Variants of a minibinder against L-rhamnose mutarotase

The starting design was a 63-residue, three-helix minibinder that lay with its second helix across a eukaryotic L-rhamnose mutarotase. All structures and binding changes here came from a computational model assessing predicted interfaces, and none was measured.

Target sequence: MASAPSPGKPMRMGMTLDIKPGMLAEYKAHHDNSWPEVESALRSVGMRNLSLWAYGNRMFYYAEYVGDTPFDEAMATYAKMPRVSEWEALMHKYQEKIPAADGDTADTAAADVWWRPCTQVYHLD

Starting design: QEKEIAILKRNLSYIKEMKARGTSEQDQIWSYLAYNNMAEIAKKVGTPEAKALLQEAMDLLSQ

Predicted complex (target, then binder):
Amino acid sequence: MASAPSPGKPMRMGMTLDIKPGMLAEYKAHHDNSWPEVESALRSVGMRNLSLWAYGNRMFYYAEYVGDTPFDEAMATYAKMPRVSEWEALMHKYQEKIPAADGDTADTAAADVWWRPCTQVYHLD
Amino acid sequence: QEKEIAILKRNLSYIKEMKARGTSEQDQIWSYLAYNNMAEIAKKVGTPEAKALLQEAMDLLSQ
């Protein structure tokens, strides 16, 4: 049975994917004027400190989850909220999936995913 | 269509496995990522079978 994060101890996640060649500027522009409904949905389910970083066309995602239910249950709620599926479909027009890296310790059963989870190798409060 | 249904079934099986062993934060992330992949595929396929597979995945995540 999955559990919610402990009080005061956020669940931290790093993920990565690529942006299609030549599309990074337009991808950023969508986030400069992001959809308020989706931002509100993310906040309401307990996501915080979400940031996106680029090196070339490689995107890096960092976020924290502080909700009171298991993360996958919270994301099921998020997925049903207004405009979320449309936003995700729009983002997929810019994104490319990347293959699992050698030494990836994550379950390979979901290898064909958009965001690829990264292994956390260090955290300092 | 038949290839896409097979992919949906594989991702659903992954979600079932991850929920069954079920406590790590990484399992929760993978469950959601597999669901998100299924949602895109099911939207493209659009058949009652694809929608039912996606709904089953959603029900599992909501447990």

On helix 2, binder Ile29, Trp30, Tyr32 and Leu33 covered a nonpolar surface that included target Met11, Met15, Phe71, Met75, Val113 and Pro117, while binder Gln28, Asn37 and Glu40 supplied hydrogen bonds. Helix 1 reached target Asp72, Ala109 and Ala110, and helix 3 rested on target Ala76 and Lys80. Each candidate was made from, and compared with, the best design so far, called the reference.

Candidate 1 combined p.Tyr14Leu and p.Leu33Ala. Binder Tyr14, on helix 1, had touched target Ala109 and Ala110, and binder Leu33 had sat among target Met15, Val113, Trp115 and Pro117. Following these mutations, predicted binding was reduced, and the starting design remained the reference. The binder could not be placed reliably. Both side chains shrank, so lost packing was a plausible cause, though their effects could not be separated.

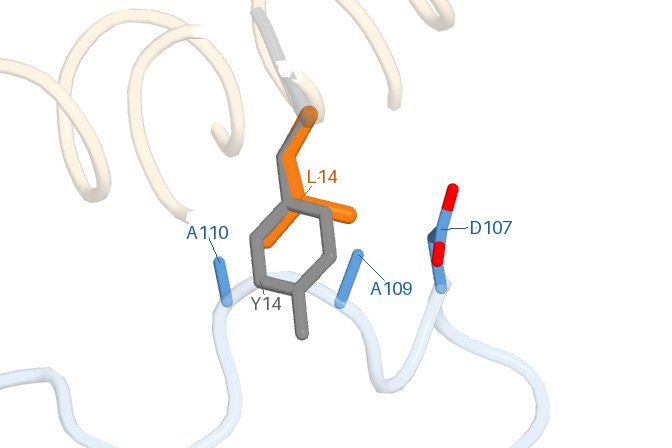
Close-up of p.Tyr14Leu laid onto the earlier design's pose, with the old side chain gray, the new one orange, and target Asp107, Ala109 and Ala110 blue. In every panel, a dashed line is a polar contact in that particular model; some don't hold up in repeat predictions, and the text doesn't count them.

Candidate 2 carried p.Glu17Lys on helix 1 and p.Ser62Leu on helix 3. The glutamate had made no steady contact, and the serine had only grazed target Glu73 and Ala76. Against the reference, the pair won on predicted binding by a wide margin and was carried forward. Binder Lys17 formed a salt bridge with target Asp107, and binder Leu62 settled against target Ala76. Binder Ile7 and Arg10 also engaged target Asp112, while binder Tyr14 left its alanine contacts. A positive charge near an acidic stretch and fuller cover of a small nonpolar residue may both have helped.

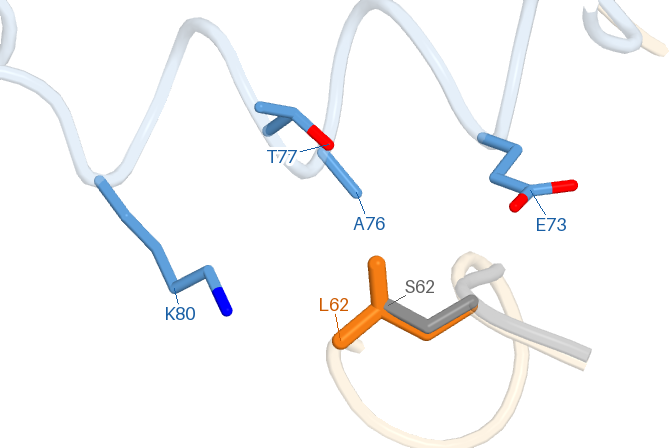
The p.Ser62Leu site with target Glu73, Ala76, Thr77 and Lys80.

Candidate 3 paired p.Gln28Asp with p.Leu62Phe. Binder Gln28 had hydrogen-bonded to the backbone of target Phe71 and Asp72, and binder Leu62 had covered target Ala76. The pair was flagged for a large predicted affinity loss and dropped. No dependable pose emerged. Aspartate may have been too short for those bonds and repelled by target Asp72, or phenylalanine may have been too bulky.

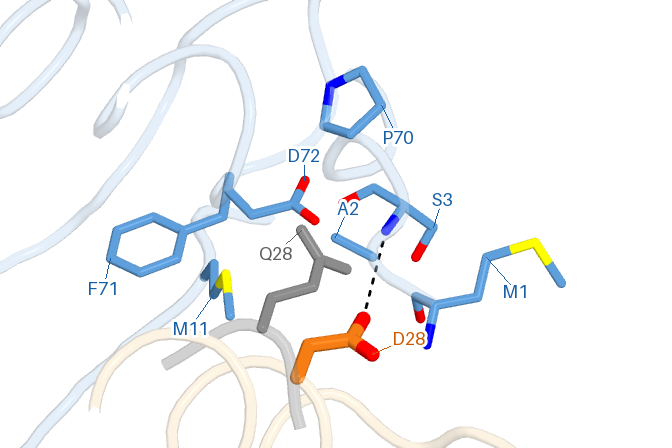
The p.Gln28Asp site with target Ala2, Ser3, Phe71 and Asp72.

Candidate 4 changed helix 2 with p.Trp30Leu and p.Tyr32Phe. The tryptophan had spanned target Thr108, Ala111, Val113, Arg116 and Pro117, and the tyrosine had leaned on target Met75. Introducing both was predicted to leave binding about intact, and the reference stood. Leucine retained target Thr108 and Pro117, and phenylalanine retained target Met75, although some polar contacts elsewhere lapsed. Neither the large indole nor the tyrosine hydroxyl seemed essential.

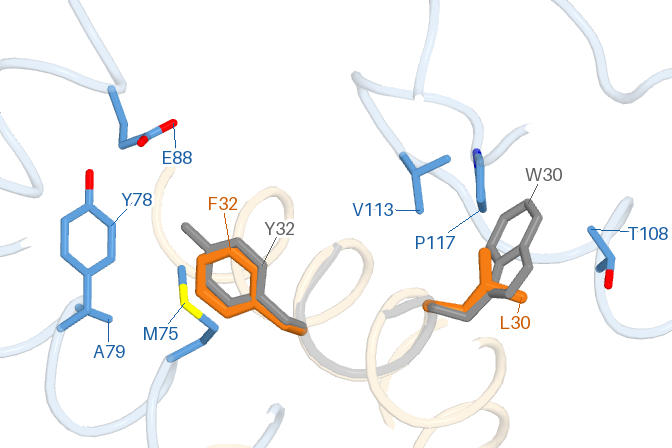
The p.Trp30Leu and p.Tyr32Phe sites with target Met75, Thr108, Val113 and Pro117.

Candidate 5 brought p.Lys19Arg and p.Gln28Ile. Binder Lys19, on helix 1, had formed a salt bridge with target Asp72, whose backbone was also held by binder Gln28. After these mutations, modelled binding was reduced, and neither was kept. Arginine preserved the bridge and isoleucine packed against target Ala2, Met11, Phe71 and Asp72, but its hydrocarbon side chain could not bond to the backbone. That may explain the decline, along with lost hydrogen bonds from binder Asn36 to target Glu88 and His92.

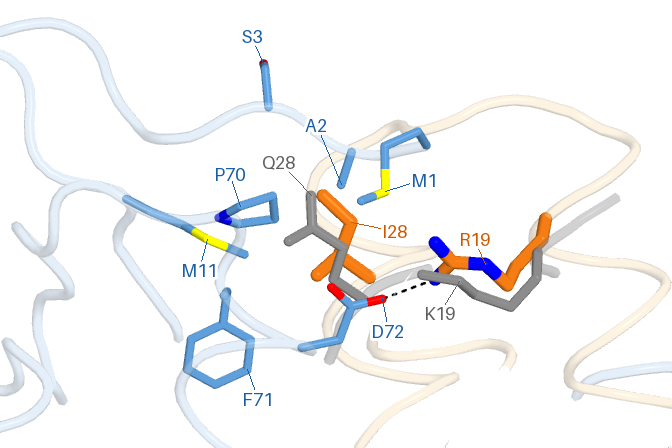
The p.Gln28Ile and p.Lys19Arg sites with target Ala2, Met11, Phe71 and Asp72.

Candidate 6 carried only p.Ile29Tyr, at a helix 2 position nestled among target Met11, Phe71 and Pro117. It lost heavily to the reference on predicted binding and was set aside. The complex had no reliable pose. Probably the site, which accommodated a compact aliphatic group, had no room for a long ring with a polar tip.

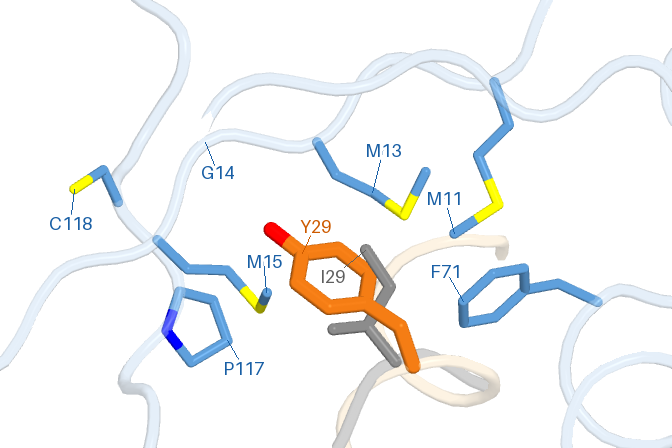
The p.Ile29Tyr site with target Met11, Met13, Met15, Phe71 and Pro117.

Candidate 7 joined p.Trp30Leu to p.Leu61Lys. Binder Trp30 had lain along the target stretch from Thr108 to Pro117, and binder Leu61, on helix 3, had touched target Ala76. The prediction flagged a possible affinity loss, so the reference stayed. Binder Leu30 kept most of the tryptophan's partners. Binder Lys61 bridged to target Asp72, but the salt bridges of binder Lys17 and Lys19 disappeared. Since p.Trp30Leu had been tolerated in candidate 4, suspicion fell on the new lysine, which may have displaced an existing partner of that aspartate.

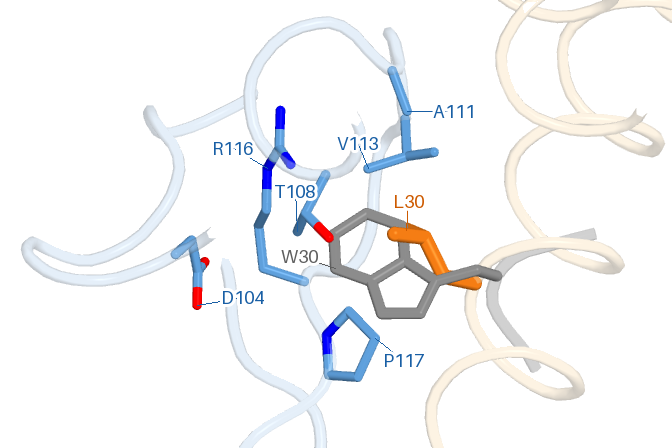
The p.Trp30Leu site with target Thr108, Ala111, Val113, Arg116 and Pro117.

Candidate 8 combined p.Lys19Gln and p.Leu61Phe, replacing the lysine paired with target Asp72 and a leucine beside target Ala76. Introducing them was expected to lower binding, and they were not retained. Glutamine made a hydrogen bond in place of the salt bridge, and phenylalanine touched target Asp72 and Ala76. Binder Gln28 and Asn36 lost hydrogen bonds. Added packing apparently did not repay the weakened polar contacts.

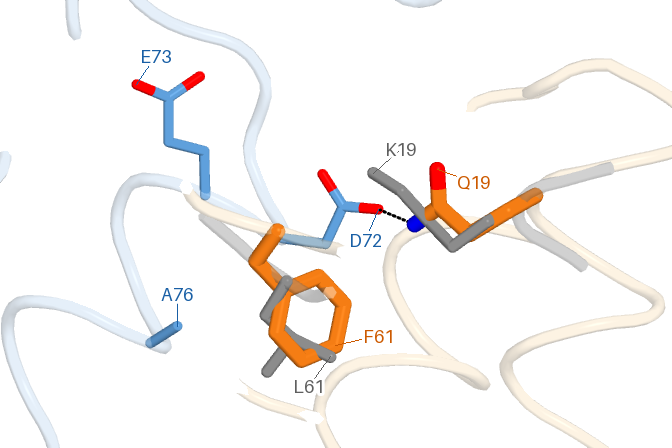
The p.Leu61Phe and p.Lys19Gln sites with target Asp72, Glu73 and Ala76.

Candidate 9 carried p.Glu40Asp, late in helix 2, where glutamate had hydrogen-bonded to target His92 and Trp114. Following the mutation, computed binding was essentially unaltered, and the reference held. The shorter acid still reached target His92 but no longer bonded to target Trp114, suggesting that the latter bond contributed little.

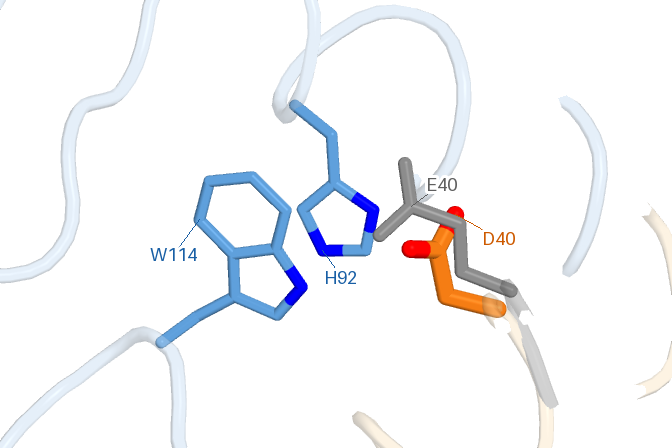
The p.Glu40Asp site with target His92 and Trp114.

Candidate 10 paired p.Ala34Gly with p.Glu40Arg, both on helix 2. The alanine had just brushed target Val113, and the glutamate had bonded to target His92 and Trp114. Against the reference, the pair lost on predicted binding and was dropped. Arginine lay against target Ala89 and His92 without those hydrogen bonds, and glycine stayed at the fringe of the contact. The charge reversal, the tendency of glycine to loosen a helix, or both could have been responsible.

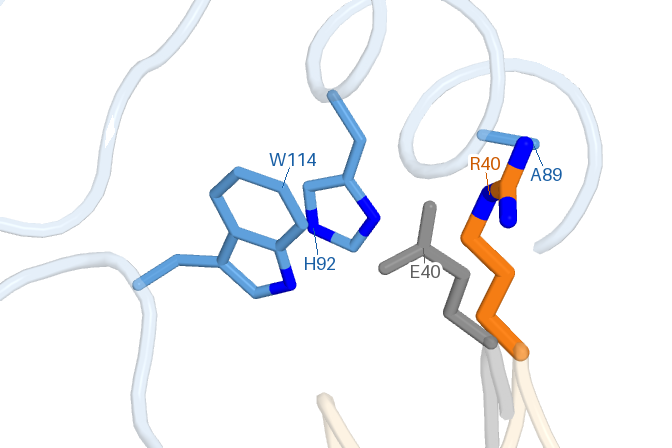
The p.Glu40Arg site with target Ala89, His92 and Trp114.

Candidate 11 brought p.Leu33Met and p.Leu62Phe. Binder Leu33 had fitted against target Met15, Val113, Trp115 and Pro117, and binder Leu62 against target Ala76. The model flagged a large predicted loss of affinity, and the reference was unchanged. There was no trustworthy pose to explain it. Methionine may have fitted less snugly, but p.Leu62Phe had also appeared in the steep decline of candidate 3 and was just as suspect.

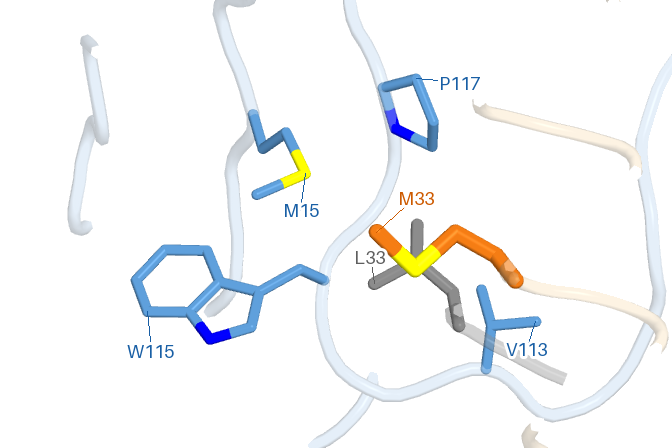
The p.Leu33Met site with target Met15, Val113, Trp115 and Pro117.

Candidate 12 carried p.Thr23Val and p.Tyr32Val. Binder Thr23, in the loop before helix 2, had scarcely reached target Ala2, and binder Tyr32 had rested on target Met75. Introducing the valines was predicted to leave binding much as it was, and they were not adopted. Binder Val23 packed against target Ala2, and binder Val32 against target Phe71, Asp72 and Met75. These gains may have been offset by hydrogen bonds lost from binder Asn36 and Asn37.

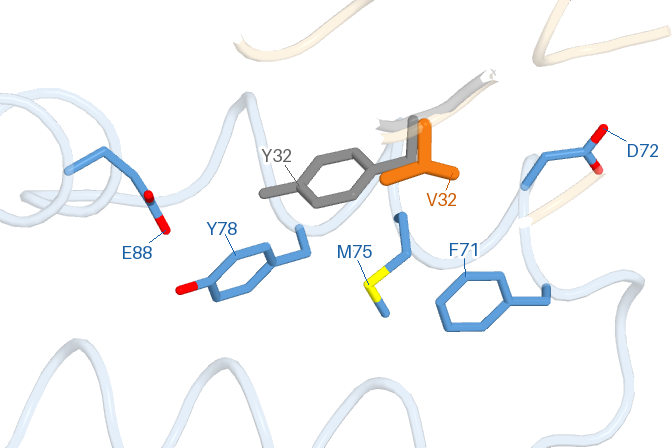
The p.Tyr32Val site with target Phe71, Asp72 and Met75.

Candidate 13 combined p.Thr23Gly and p.Met58Glu. The loop threonine had skimmed target Ala2, and the methionine, on helix 3, had lain over target Ala76 and Lys80. Following these mutations, predicted binding was enhanced, and this became the reference. Binder Glu58 kept the packing against target Lys80 and added a salt bridge to it, while binder Gly22 gained a backbone-to-backbone hydrogen bond with target Ala2. Charge pairing and a more pliable loop were both plausible contributors.

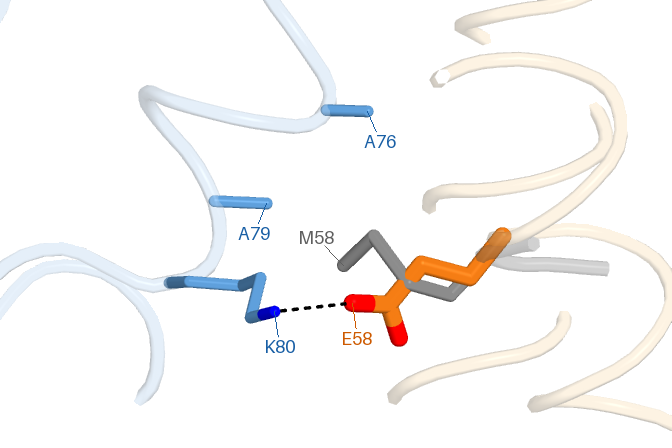
The p.Met58Glu site with target Ala76, Ala79 and Lys80.

Candidate 14 carried p.Tyr14Leu alone. In the current reference, the tyrosine had touched target Asp107, Thr108 and Ala111. The candidate beat the reference on predicted binding and replaced it. Leucine touched only target Asp107, binder Ser31 gained contact with target Asp72, and some other packing was lost, so the contacts did not readily explain the gain. The result pointed to p.Leu33Ala as the likelier liability in candidate 1, although the background had since changed.

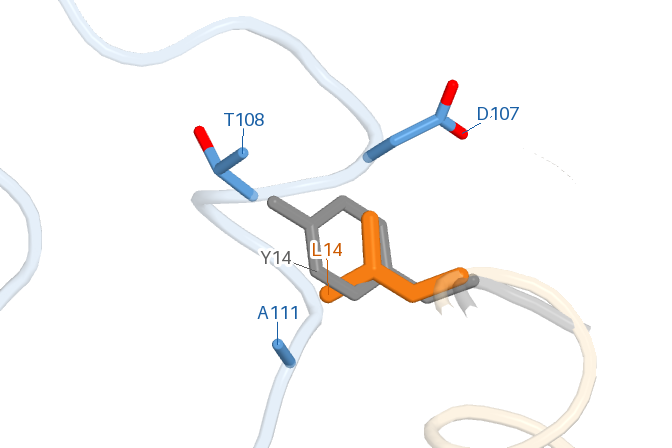
The p.Tyr14Leu site with target Asp107, Thr108 and Ala111.

Candidate 15 paired p.Glu25Pro with p.Trp30Leu. Binder Glu25, at the start of helix 2, had touched target Met11, and binder Trp30 had covered target Thr108, Val113 and Pro117. The prediction flagged a possible affinity gain, and both mutations went forward. Proline stayed on target Met11, while leucine lay against target Asp107, Thr108 and Ala111. Binder Leu14 picked up target Ala110 and Ala111, and binder Arg10 regained a salt bridge with target Asp112. Proline suits the first turn of a helix and a nonpolar neighbour, but the two leucines may also have fitted well together, so neither mutation could take sole credit.

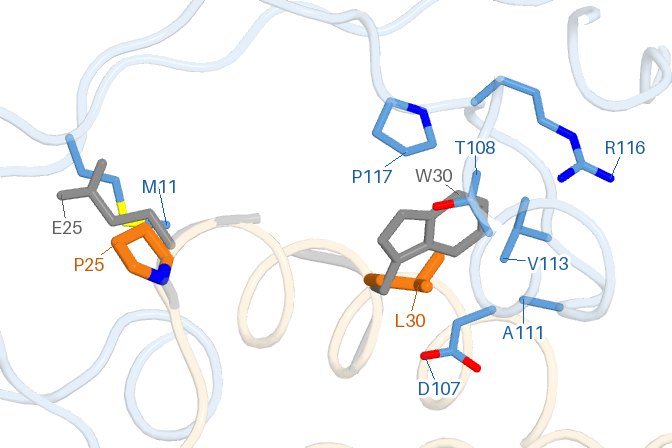
The p.Trp30Leu and p.Glu25Pro sites with target Met11, Asp107, Thr108 and Ala111.

Candidate 16 brought p.Leu33Ser and p.Asn36Gln on helix 2. The leucine had occupied the patch formed by target Met15, Val113, Trp115 and Pro117, and the asparagine had bonded to target Glu88. Introducing the pair was predicted to lower binding, and it was discarded. Glutamine kept the bond to target Glu88. Serine bonded to the backbone of target Trp115 but packed only against target Val113, probably a poor exchange for broad nonpolar contact.

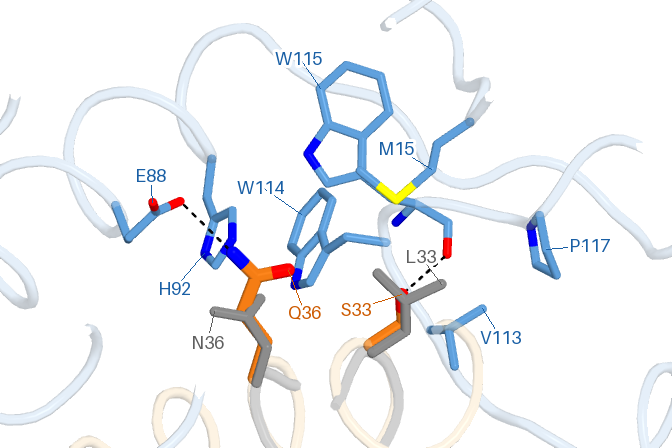
The p.Leu33Ser and p.Asn36Gln sites with target Met15, Glu88, Val113, Trp115 and Pro117.

Candidate 17 combined p.Glu40Gln and p.Gln63Arg. Binder Glu40 had bonded to target His92 and Trp114, and the binder's terminal Gln63 had hardly met target Glu73. After these mutations, modelled binding was about the same, and the reference stood. Binder Gln40 switched its hydrogen bonding to target Ser85 while still touching target His92, and binder Arg63 found no steady partner. One set of polar contacts seemed to substitute for another.

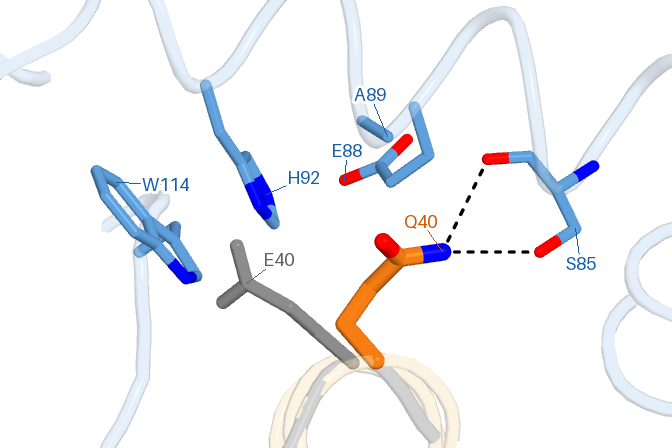
The p.Glu40Gln site with target Ser85, Glu88, Ala89, His92 and Trp114.

The best design overall was candidate 15, which carried p.Tyr14Leu, p.Glu17Lys, p.Thr23Gly, p.Glu25Pro, p.Trp30Leu, p.Met58Glu and p.Ser62Leu. Its predicted binding was far better than that of the start, and its interface was modelled with confidence.

Final design: QEKEIAILKRNLSLIKKMKARGGSPQDQILSYLAYNNMAEIAKKVGTPEAKALLQEAEDLLLQ

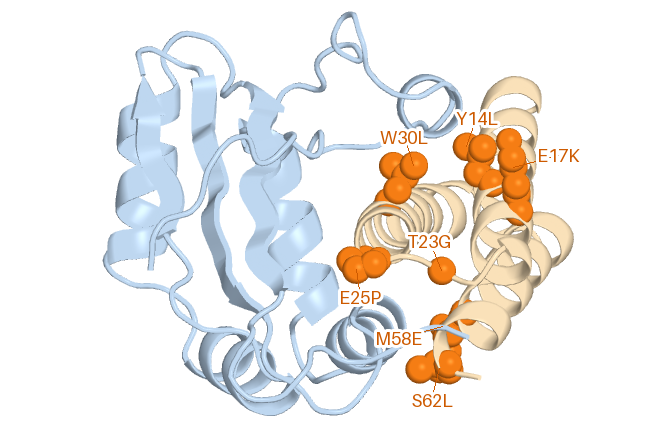
The whole final complex, with the target pale blue, the binder pale orange, and side chains that differ from the start as orange spheres.

At the centre of the interface, the predictions favored aliphatic side chains on helix 2: binder Ile29 against target Met11 and Phe71, and binder Leu33 against target Met15, Val113, Trp115 and Pro117. Flanking them, binder Gln28 bonded to the target backbone, and binder Asn37, which was never varied, bonded to target Lys97, Asp112 and Trp114. Around the rim they favored complementary charges, with binder Arg10 facing target Asp112, binder Lys17 and Arg21 facing target Asp107, binder Lys19 facing target Asp72, and binder Glu58 facing target Lys80. The preferred binder also had leucine at positions 14, 30, 61 and 62, glycine at 23 and proline at 25. Its position 32 tolerated phenylalanine or valine, and position 40 an acid or glutamine.

The predictions argued most directly against tyrosine at binder position 29. On the weaker evidence of paired mutations, they also disfavored replacing binder Lys19, Gln28, Leu33 or Leu61, placing phenylalanine at 62, and combining a mid-helix glycine at 34 with arginine at 40.